Side-chain replacements in a minibinder for a Bacillus phage head-tail adaptor

The binder covers a mixed surface on the head-tail adaptor of a Bacillus phage. Strands there carry both hydrophobic and charged side chains, and beside them lie a short helical stretch and loops with several basic residues.

Target sequence: MAIERHRKTYNDGFVSVIEKKTIRNATKKVIGYENVEIIKLRFAELSCREMDMQLVNSVGKQLDRKIETLYAPIFKRKDVDNLTLKLRGVSYSIIKADRFQNSMYFYLQKVGGLDDTERTD

The binder is a three-helix protein of 73 residues, with this starting sequence: SASERLMDQIIDLMEDVQYEFGDEDNEAADDLMEDLFDLNEALVAAKGKGLKKFQKIFKKLRKRFKKLLKAKQ

Predicted complex (target, then binder):
């Protein structure tokens, strides 16, 4: 074998890291925004525990997914408030991002949230 | 597509480097990981253009990984 491969930790699919970027005209005035995919990683889905939900609820948010990815250096340089994650066709805002060693843990809320009482998932 | 397959290979190698060297203080492995992330970013930004160039870079990075594995033994 040419390369040893280990997929056990991050085998639940691809996640795209997307940055909200300002669009400026020739005179540097903001004329809009665009969402740009900047890197792609794999993720592993983690269970949302009651303590996780209590943490998220304390800041007035809803925990829809918890995932783990490889730590990427871009997470040191970028404000997570300007980043969204897209996985399985759905975009998520980042409630909280924690680094542990060479991993990142993301606590995610669906973009477009939850005033829809007609729908159960 | 060939671009998506290359991205899959890049991410596989990033995960392999982290698995083999992630708990070690190894400057060469850190450099390799940084170059792999740079390649990931460049491939995403290119939107399918210049694939042959990126494939050549990936092959060199894979060879660097193999050398690091041999030196570890």
């Amino acid at each position: 074998m040419a390369i040893e491969r280990h997929r056990k930790t991050y085998n639940d699919g691809f996640v795209s890291v997307i940055e909200k970027k300002t669009i400026r005209n020739a005179t540097k005035k903001v004329i809009g925004y665009e969402n740009v995919e900047i890197i792609k990683l794999r993720f592993a889905e983690l269970s949302c525990r009651e303590m996780d939900m209590q943490l998220v609820n304390s800041v007035g948010k809803q925990l829809d997914r918890k995932i783990e990815t490889l730590y990427a250096p871009i997470f040191k340089r970028k404000d997570v408030d300007n980043l969204t994650l897209k996985l399985r066709g759905v975009s998520y805002s980042i409630i909280k991002a924690d680094r542990f060693q060479n991993s990142m843990y993301f606590y995610l809320q669906k973009v477009g949230g939850l005033d829809d009482t007609e729908r159960t998932d | 597509s060939a671009s998506e397959r290359l991205m899959d290979q890049i991410i596989d190698l990033m995960e392999d480097v982290q698995y083999e060297f992630g708990d070690e203080d190894n400057e060469a492995a850190d450099d390799l990981m940084e170059d792999l992330f740079d390649l990931n970013e460049a491939l995403v930004a290119a939107k399918g253009k210049g694939l042959k160039k990126f494939q050549k870079i990936f092959k060199k990075l894979r060879k660097r990984f193999k050398k690091l594995l041999k030196a570890k033994q």

The structures and binding effects described here may be plausible, but all are computed and none is measured. Each round makes one or more replacements in the reference, meaning the best design so far, and compares the result with it. The starting design is the first reference. Residues belong to the binder unless marked as the target's.

1. Q: What does Gln18Asn do in the first helix?

A: It is predicted to be neutral. Gln18 rests against target Leu70 and Asn102, and the shorter asparagine keeps both contacts while adding a hydrogen bond to target Asn102. That bond may do little more than replace one to water, and the reference is unchanged.

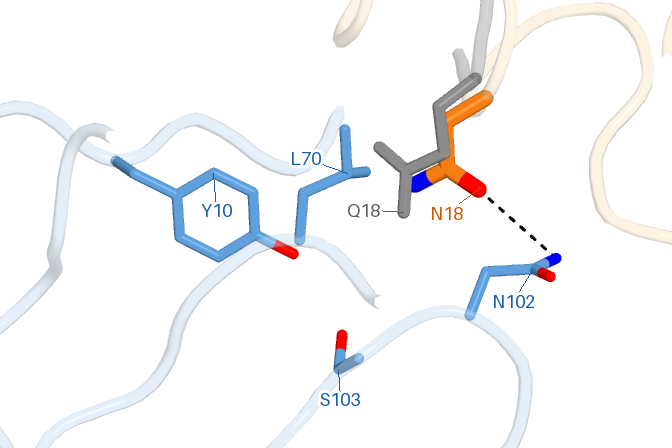
Gln18Asn, with the old side chain in gray, the new one in orange, and target Tyr10, Leu70, Asn102 and Ser103 in blue. Dashes in these pictures mark polar contacts in a single prediction; the text counts only contacts that most of the models share.

2. Q: How does Asn40Trp fare in the second helix?

A: It ranks far worse. Asn40 lies against target Ile39 and hydrogen-bonds to the backbone of target Lys40. With tryptophan, the complex cannot be modelled reliably, so its contacts are unknown. The large ring probably does not fit so close to the target's strand.

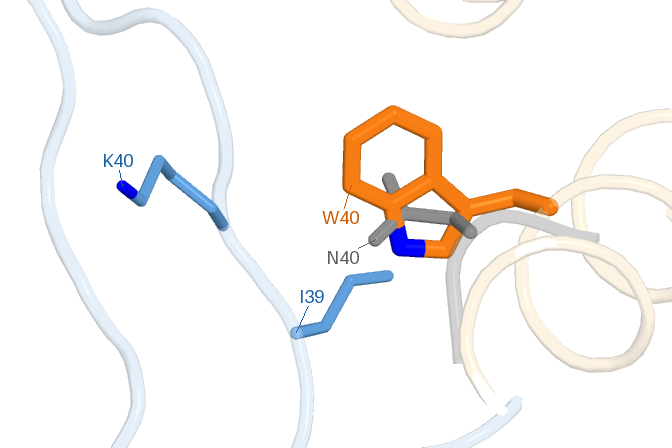
Asn40Trp beside target Ile39 and Lys40.

3. Q: What follows from Glu15Asp in the first helix?

A: This replacement is expected to reduce affinity. Glu15 contacts target Tyr10 and forms a salt bridge with target Arg42, whereas aspartate only grazes target Arg7, Tyr10 and Leu70. The charge is the same, so the likely problem is a side chain one methylene too short.

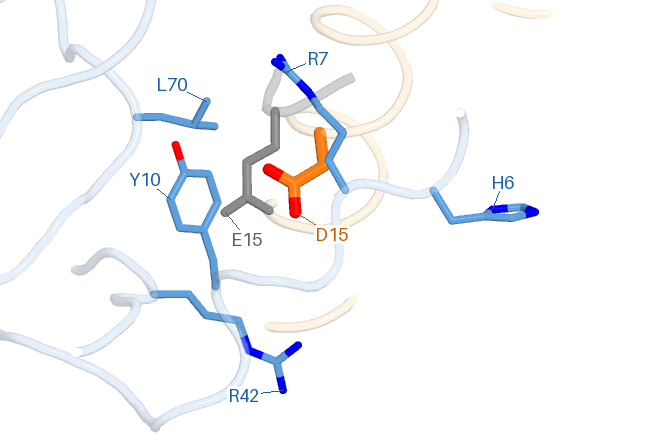
Glu15Asp among target Arg7, Tyr10, Arg42 and Leu70.

4. Q: What is the effect of Asp23Tyr, in the loop after the first helix?

A: The variant ranks about level with the reference and is not kept. Aspartate makes only glancing contact with target Asn102, and tyrosine settles against target Gln101. Laying a ring on this polar residue apparently adds little.

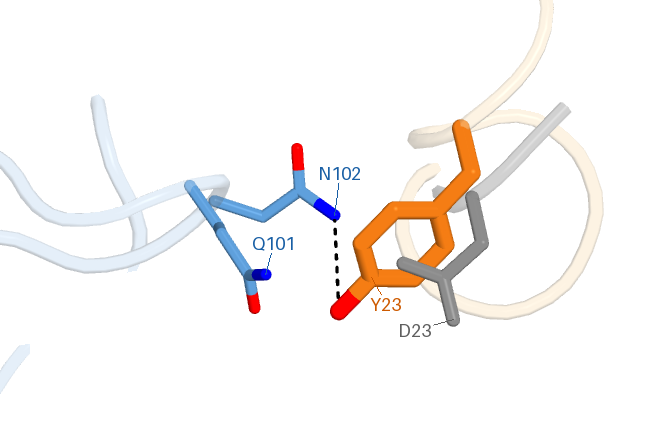
Asp23Tyr near target Gln101 and Asn102.

5. Q: How does Val44Met + Phe65Tyr compare with the reference?

A: It ranks far lower. Val44, in the second helix, nestles against target Glu37, Ile38 and Ile39. Methionine touches target Glu37 and Lys40 but leaves both isoleucines. Position 65, in the third helix, has no lasting target contact with either side chain. Lost hydrophobic packing is a plausible cause, though an effect of Tyr65 on the binder's fold cannot be excluded.

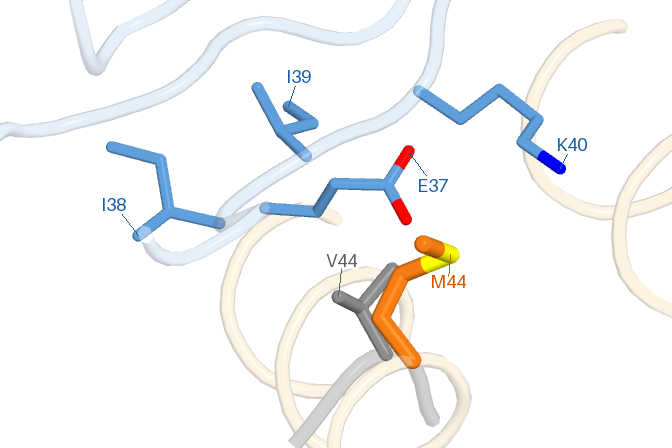
Val44Met with target Glu37, Ile38, Ile39 and Lys40.

6. Q: What happens with Asn40Gln?

A: It is predicted to be strongly deleterious. Glutamine still meets target Ile39 and bonds to the backbone of target Lys40. Elsewhere, however, Met7, Ile11 and Glu15 lose their packing against target Lys40, Leu41 and Tyr10, respectively. The longer amide may preserve its own bond at the cost of easing the first helix away.

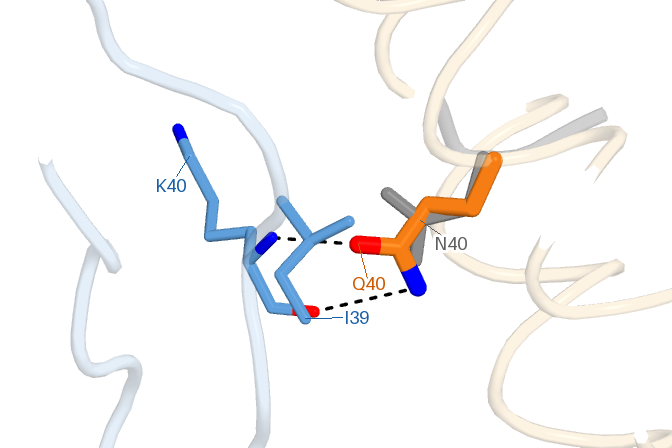
Asn40Gln next to target Ile39 and Lys40.

7. Q: What does Glu20Tyr do near the end of the first helix?

A: Affinity is expected to stay about the same. Glutamate has no persistent partner on the target, and tyrosine merely brushes target Arg5. The position seems too peripheral for this change to matter, and Glu20 stays.

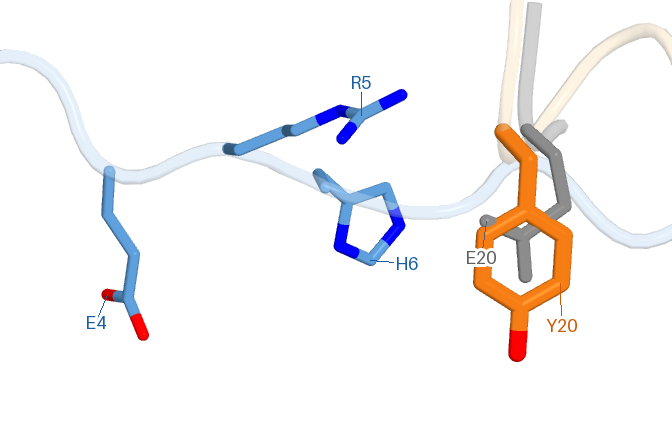
Glu20Tyr with target Glu4, Arg5 and His6.

8. Q: Where does Asn40Asp + Glu41Met rank?

A: It ranks far worse, and the binder shifts on the target. Asp40 gives up the backbone hydrogen bond and pairs with target Arg42. Met41 lies against target Lys40, whereas Glu41 skims target Ile38 and Ile39. Asp30 gains a salt bridge to target Lys76, but Asp8 loses its own to target Arg42, and Met7 and Ile11 lose packing. Aspartate lacks asparagine's hydrogen-bond donor, which could explain the shift, but neither replacement is tested alone.

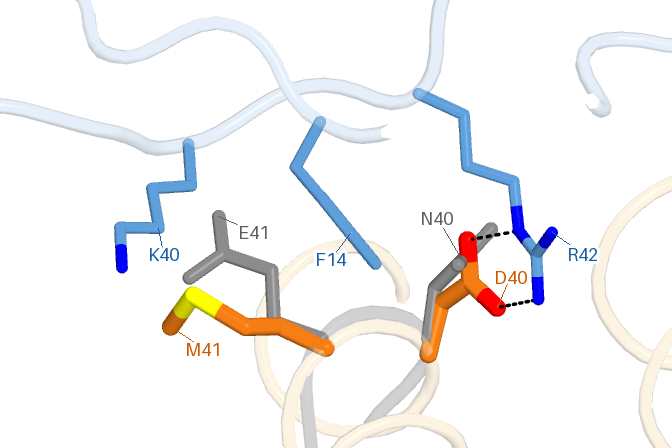
Asn40Asp + Glu41Met near target Phe14, Lys40 and Arg42, with the old binder overlaid on the new pose.

9. Q: What comes of Met14Leu + Val44Tyr?

A: The pair is predicted to weaken binding greatly. In the reference, Met14 of the first helix touches target Leu70, and Val44 covers target Glu37, Ile38 and Ile39. The variant yields no trustworthy binding arrangement. Tyrosine may be too bulky for valine's place, although Leu14 could share the responsibility.

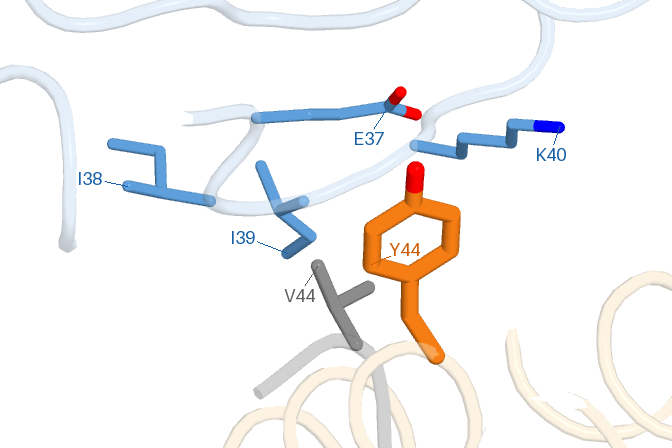
Val44Tyr beside target Glu37, Ile38, Ile39 and Lys40.

10. Q: How does Asp23Asn affect the design?

A: It is predicted to be neutral and is set aside. Acid and amide alike make only faint contact with target Asn102, which suggests that this loop charge contributes little in the present reference.

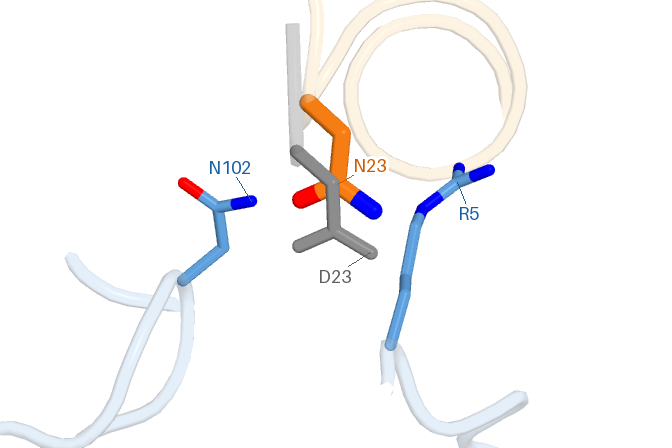
Asp23Asn near target Arg5 and Asn102.

11. Q: What does Glu41Val do in the second helix?

A: It ranks higher and becomes the reference. Glutamate hardly reaches target Ile38 and Ile39, while valine sits against target Ile39. Nearby, Phe37 trades target Ala72 for target Ile74 and Arg77. A compact nonpolar side chain probably suits this hydrophobic patch better than a carboxylate, which prefers to stay hydrated.

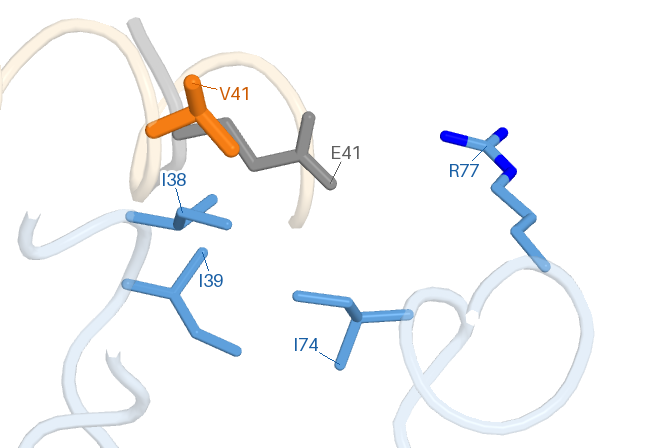
Glu41Val among target Ile38, Ile39, Ile74 and Arg77.

12. Q: How does Asp8Glu + Tyr19Arg fare in the first helix?

A: It is predicted to be deleterious. Position 8 exchanges a salt bridge with target Arg42 for contact with target Phe14. Tyr19 lies along target Arg5, His6 and Arg7 and hydrogen-bonds to the first of these, whereas Arg19 brings a positive charge close to target Arg7. Asp12 and Glu15 also lose their salt bridges to that arginine. Repulsion and lost pairing may outweigh new contacts from Gln18, Gly22 and Met33, but each replacement's share is unknown.

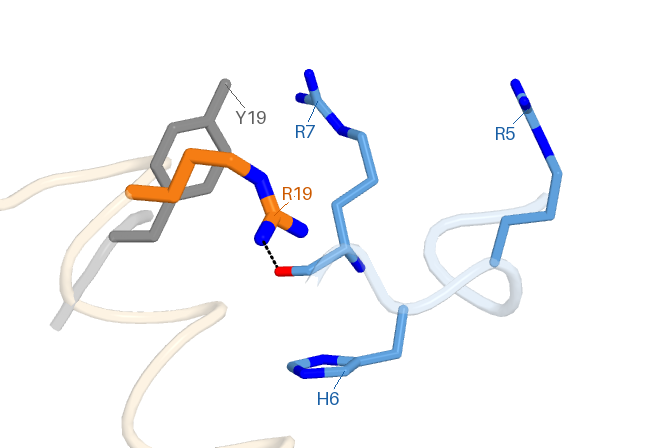
Tyr19Arg alongside target Arg5, His6 and Arg7.

13. Q: What is the result of Asp23Tyr + Glu34Gln?

A: The combination is expected to reduce affinity sharply. In this reference, Asp23 forms a salt bridge with target Arg5. Tyrosine instead leans on target Arg5 and Gln101, hydrogen-bonding to the latter. Glu34, in the second helix, contacts target Pro73 and pairs with target Arg77, while glutamine scarcely meets the proline. Losing both charge pairs may be the cause. Asp23Tyr alone is neutral in round 4, but that is on an earlier reference, so Glu34Gln cannot be singled out.

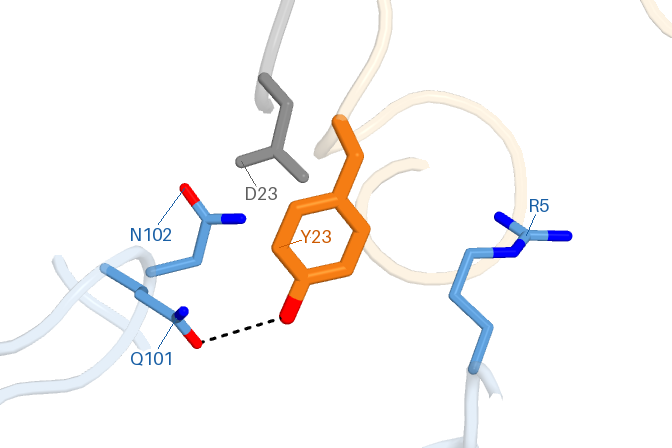
Asp23Tyr with target Arg5, Gln101 and Asn102.

14. Q: What does Lys66Arg do in the third helix?

A: It ranks about the same, and Lys66 stays. Neither side chain holds a contact with the target, and the positive charge is conserved, so the interface is presumably undisturbed.

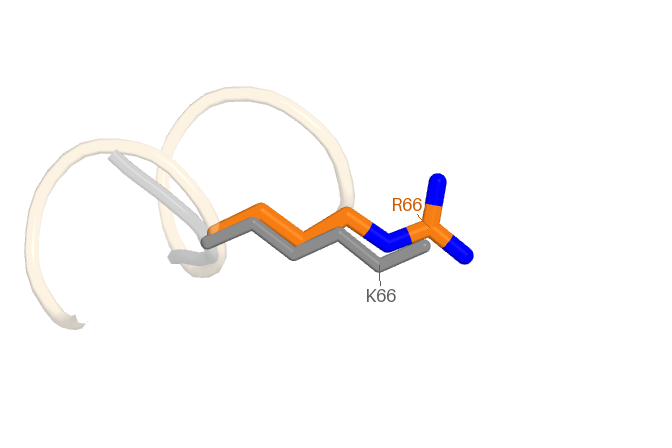
Lys66Arg, with no target residue near enough to be drawn.

15. Q: How does Val44Leu compare with the reference?

A: It ranks far lower. Leucine keeps target Glu37 and Ile39 but swaps target Ile38 for target Lys40. Val41 and Glu34 lose their packing, and Gln18 loses a hydrogen bond to the backbone of target Tyr71. Even one extra carbon and a different branch point seem to unseat the helix, in keeping with the methionine and tyrosine variants here.

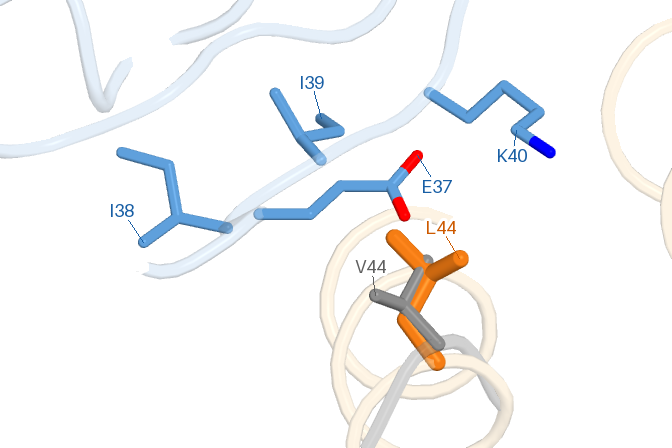
Val44Leu next to target Glu37, Ile38, Ile39 and Lys40.

16. Q: What happens with Gln18Ala?

A: It is predicted to strengthen binding and joins Val41 in the reference. Glutamine touches target Leu70 and Asn102 and bonds to the backbone of target Tyr71. Alanine gives up that bond, but rests against target Asn102 and hydrogen-bonds to it through its own backbone. Since asparagine is neutral here in round 1, the gain may come from no longer having to fit and partly dehydrate an amide.

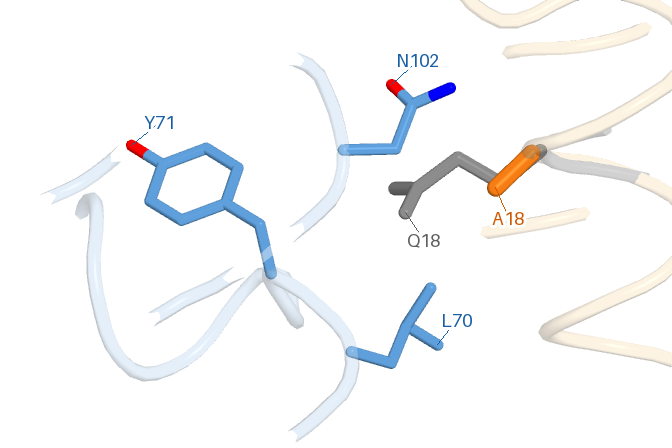
Gln18Ala near target Leu70, Tyr71 and Asn102.

17. Q: What comes of Ile11Asn + Phe37Val?

A: The pair is predicted to be beneficial, and both are carried forward. Ile11, in the first helix, contacts target Phe14, Lys40, Leu41 and Arg42. Asparagine stays against the last two and hydrogen-bonds to the backbone of target Lys40 and Arg42. Phe37, in the second helix, covers target Ile39, Pro73, Ile74 and Arg77, which valine only grazes. Satisfying the strand's polar backbone plausibly outweighs the lost packing, but neither replacement can be credited separately.

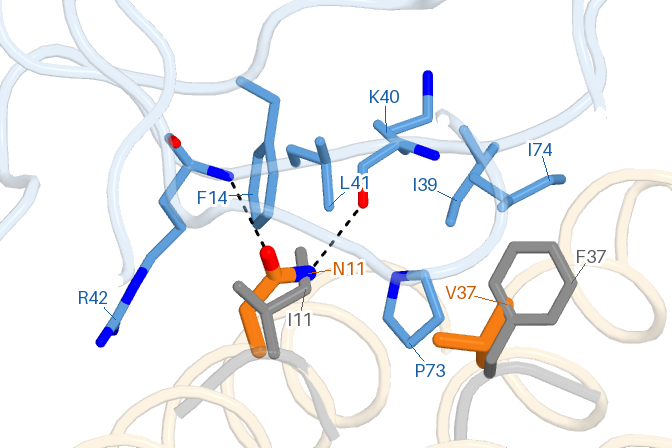
Ile11Asn + Phe37Val with target Phe14, Ile39, Lys40, Leu41, Arg42, Pro73 and Ile74.

18. Q: Where does Asp23Glu + Asn40Ser rank?

A: It ranks worse. Position 23 has only marginal contact with the target before and after. Serine still touches target Ile39 but lacks the hydrogen bond from Asn40 to the backbone of target Lys40. Its shorter reach is the likelier cause, given the other variants at position 40, though the paired change leaves some doubt.

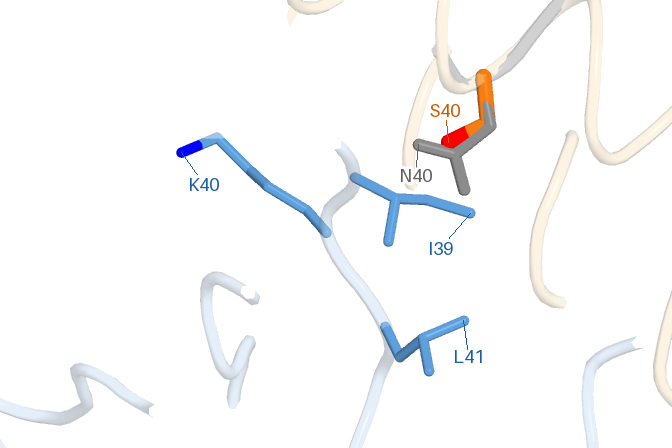
Asn40Ser beside target Ile39, Lys40 and Leu41.

19. Q: What is the effect of Glu34Ile?

A: It is predicted to be neutral, so Glu34 remains. Glutamate lies against target Pro73 and forms a salt bridge with target Arg77, while isoleucine keeps no regular contact with the target. The contacts do not explain why this loss costs so little.

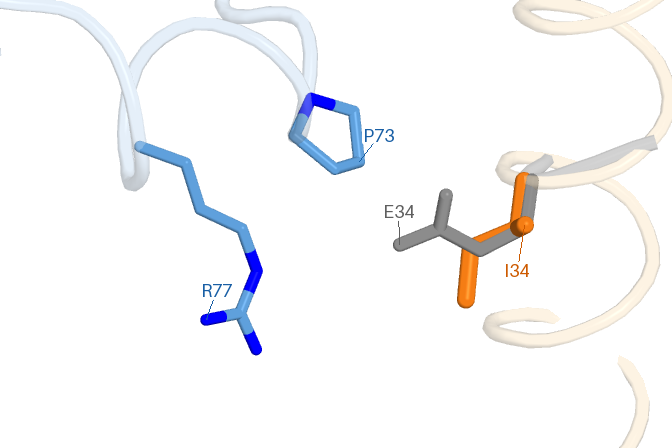
Glu34Ile near target Pro73 and Arg77.

The best design overall is the one from round 17, which carries Ile11Asn + Gln18Ala + Phe37Val + Glu41Val. It ranks far better than the starting design, and its interface is predicted with confidence.

Final sequence: SASERLMDQINDLMEDVAYEFGDEDNEAADDLMEDLVDLNVALVAAKGKGLKKFQKIFKKLRKRFKKLLKAKQ

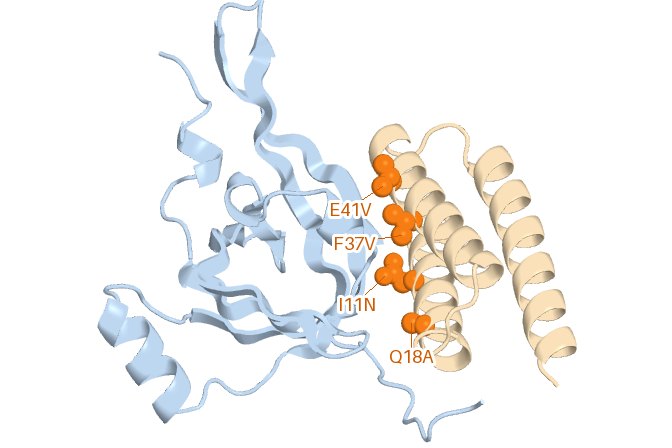
The whole final complex, with the target in pale blue, the binder in pale orange and the side chains that differ from the start as orange spheres.

What does this target want from a binder? Along the target's strand from Glu37 to Arg42, the predictions favor short amides facing the backbone and compact hydrophobic groups facing the isoleucines. Asn40 bonds to that backbone, and every variant that replaces it ranks lower. Asn11 makes similar bonds, though its benefit is seen only together with Val37. Valines at 41 and 44 supply the packing. Near target Leu70 and Asn102, Met14 provides a nonpolar contact and alanine is preferred at 18.

Around target Arg7 and Arg42, the favored design presents the acids Asp8, Asp12, Glu15 and Asp16, with position 15 appearing to need glutamate's full length. Tyr19 lies along the target's basic loop. The replacements tried singly at 20, 23, 34 and 66 make little difference, although removing the acids at 23 and 34 together ranks far lower. The predictions also argue against changing the length or charge of Asn40, enlarging Val44, and placing a positive charge beside target Arg7.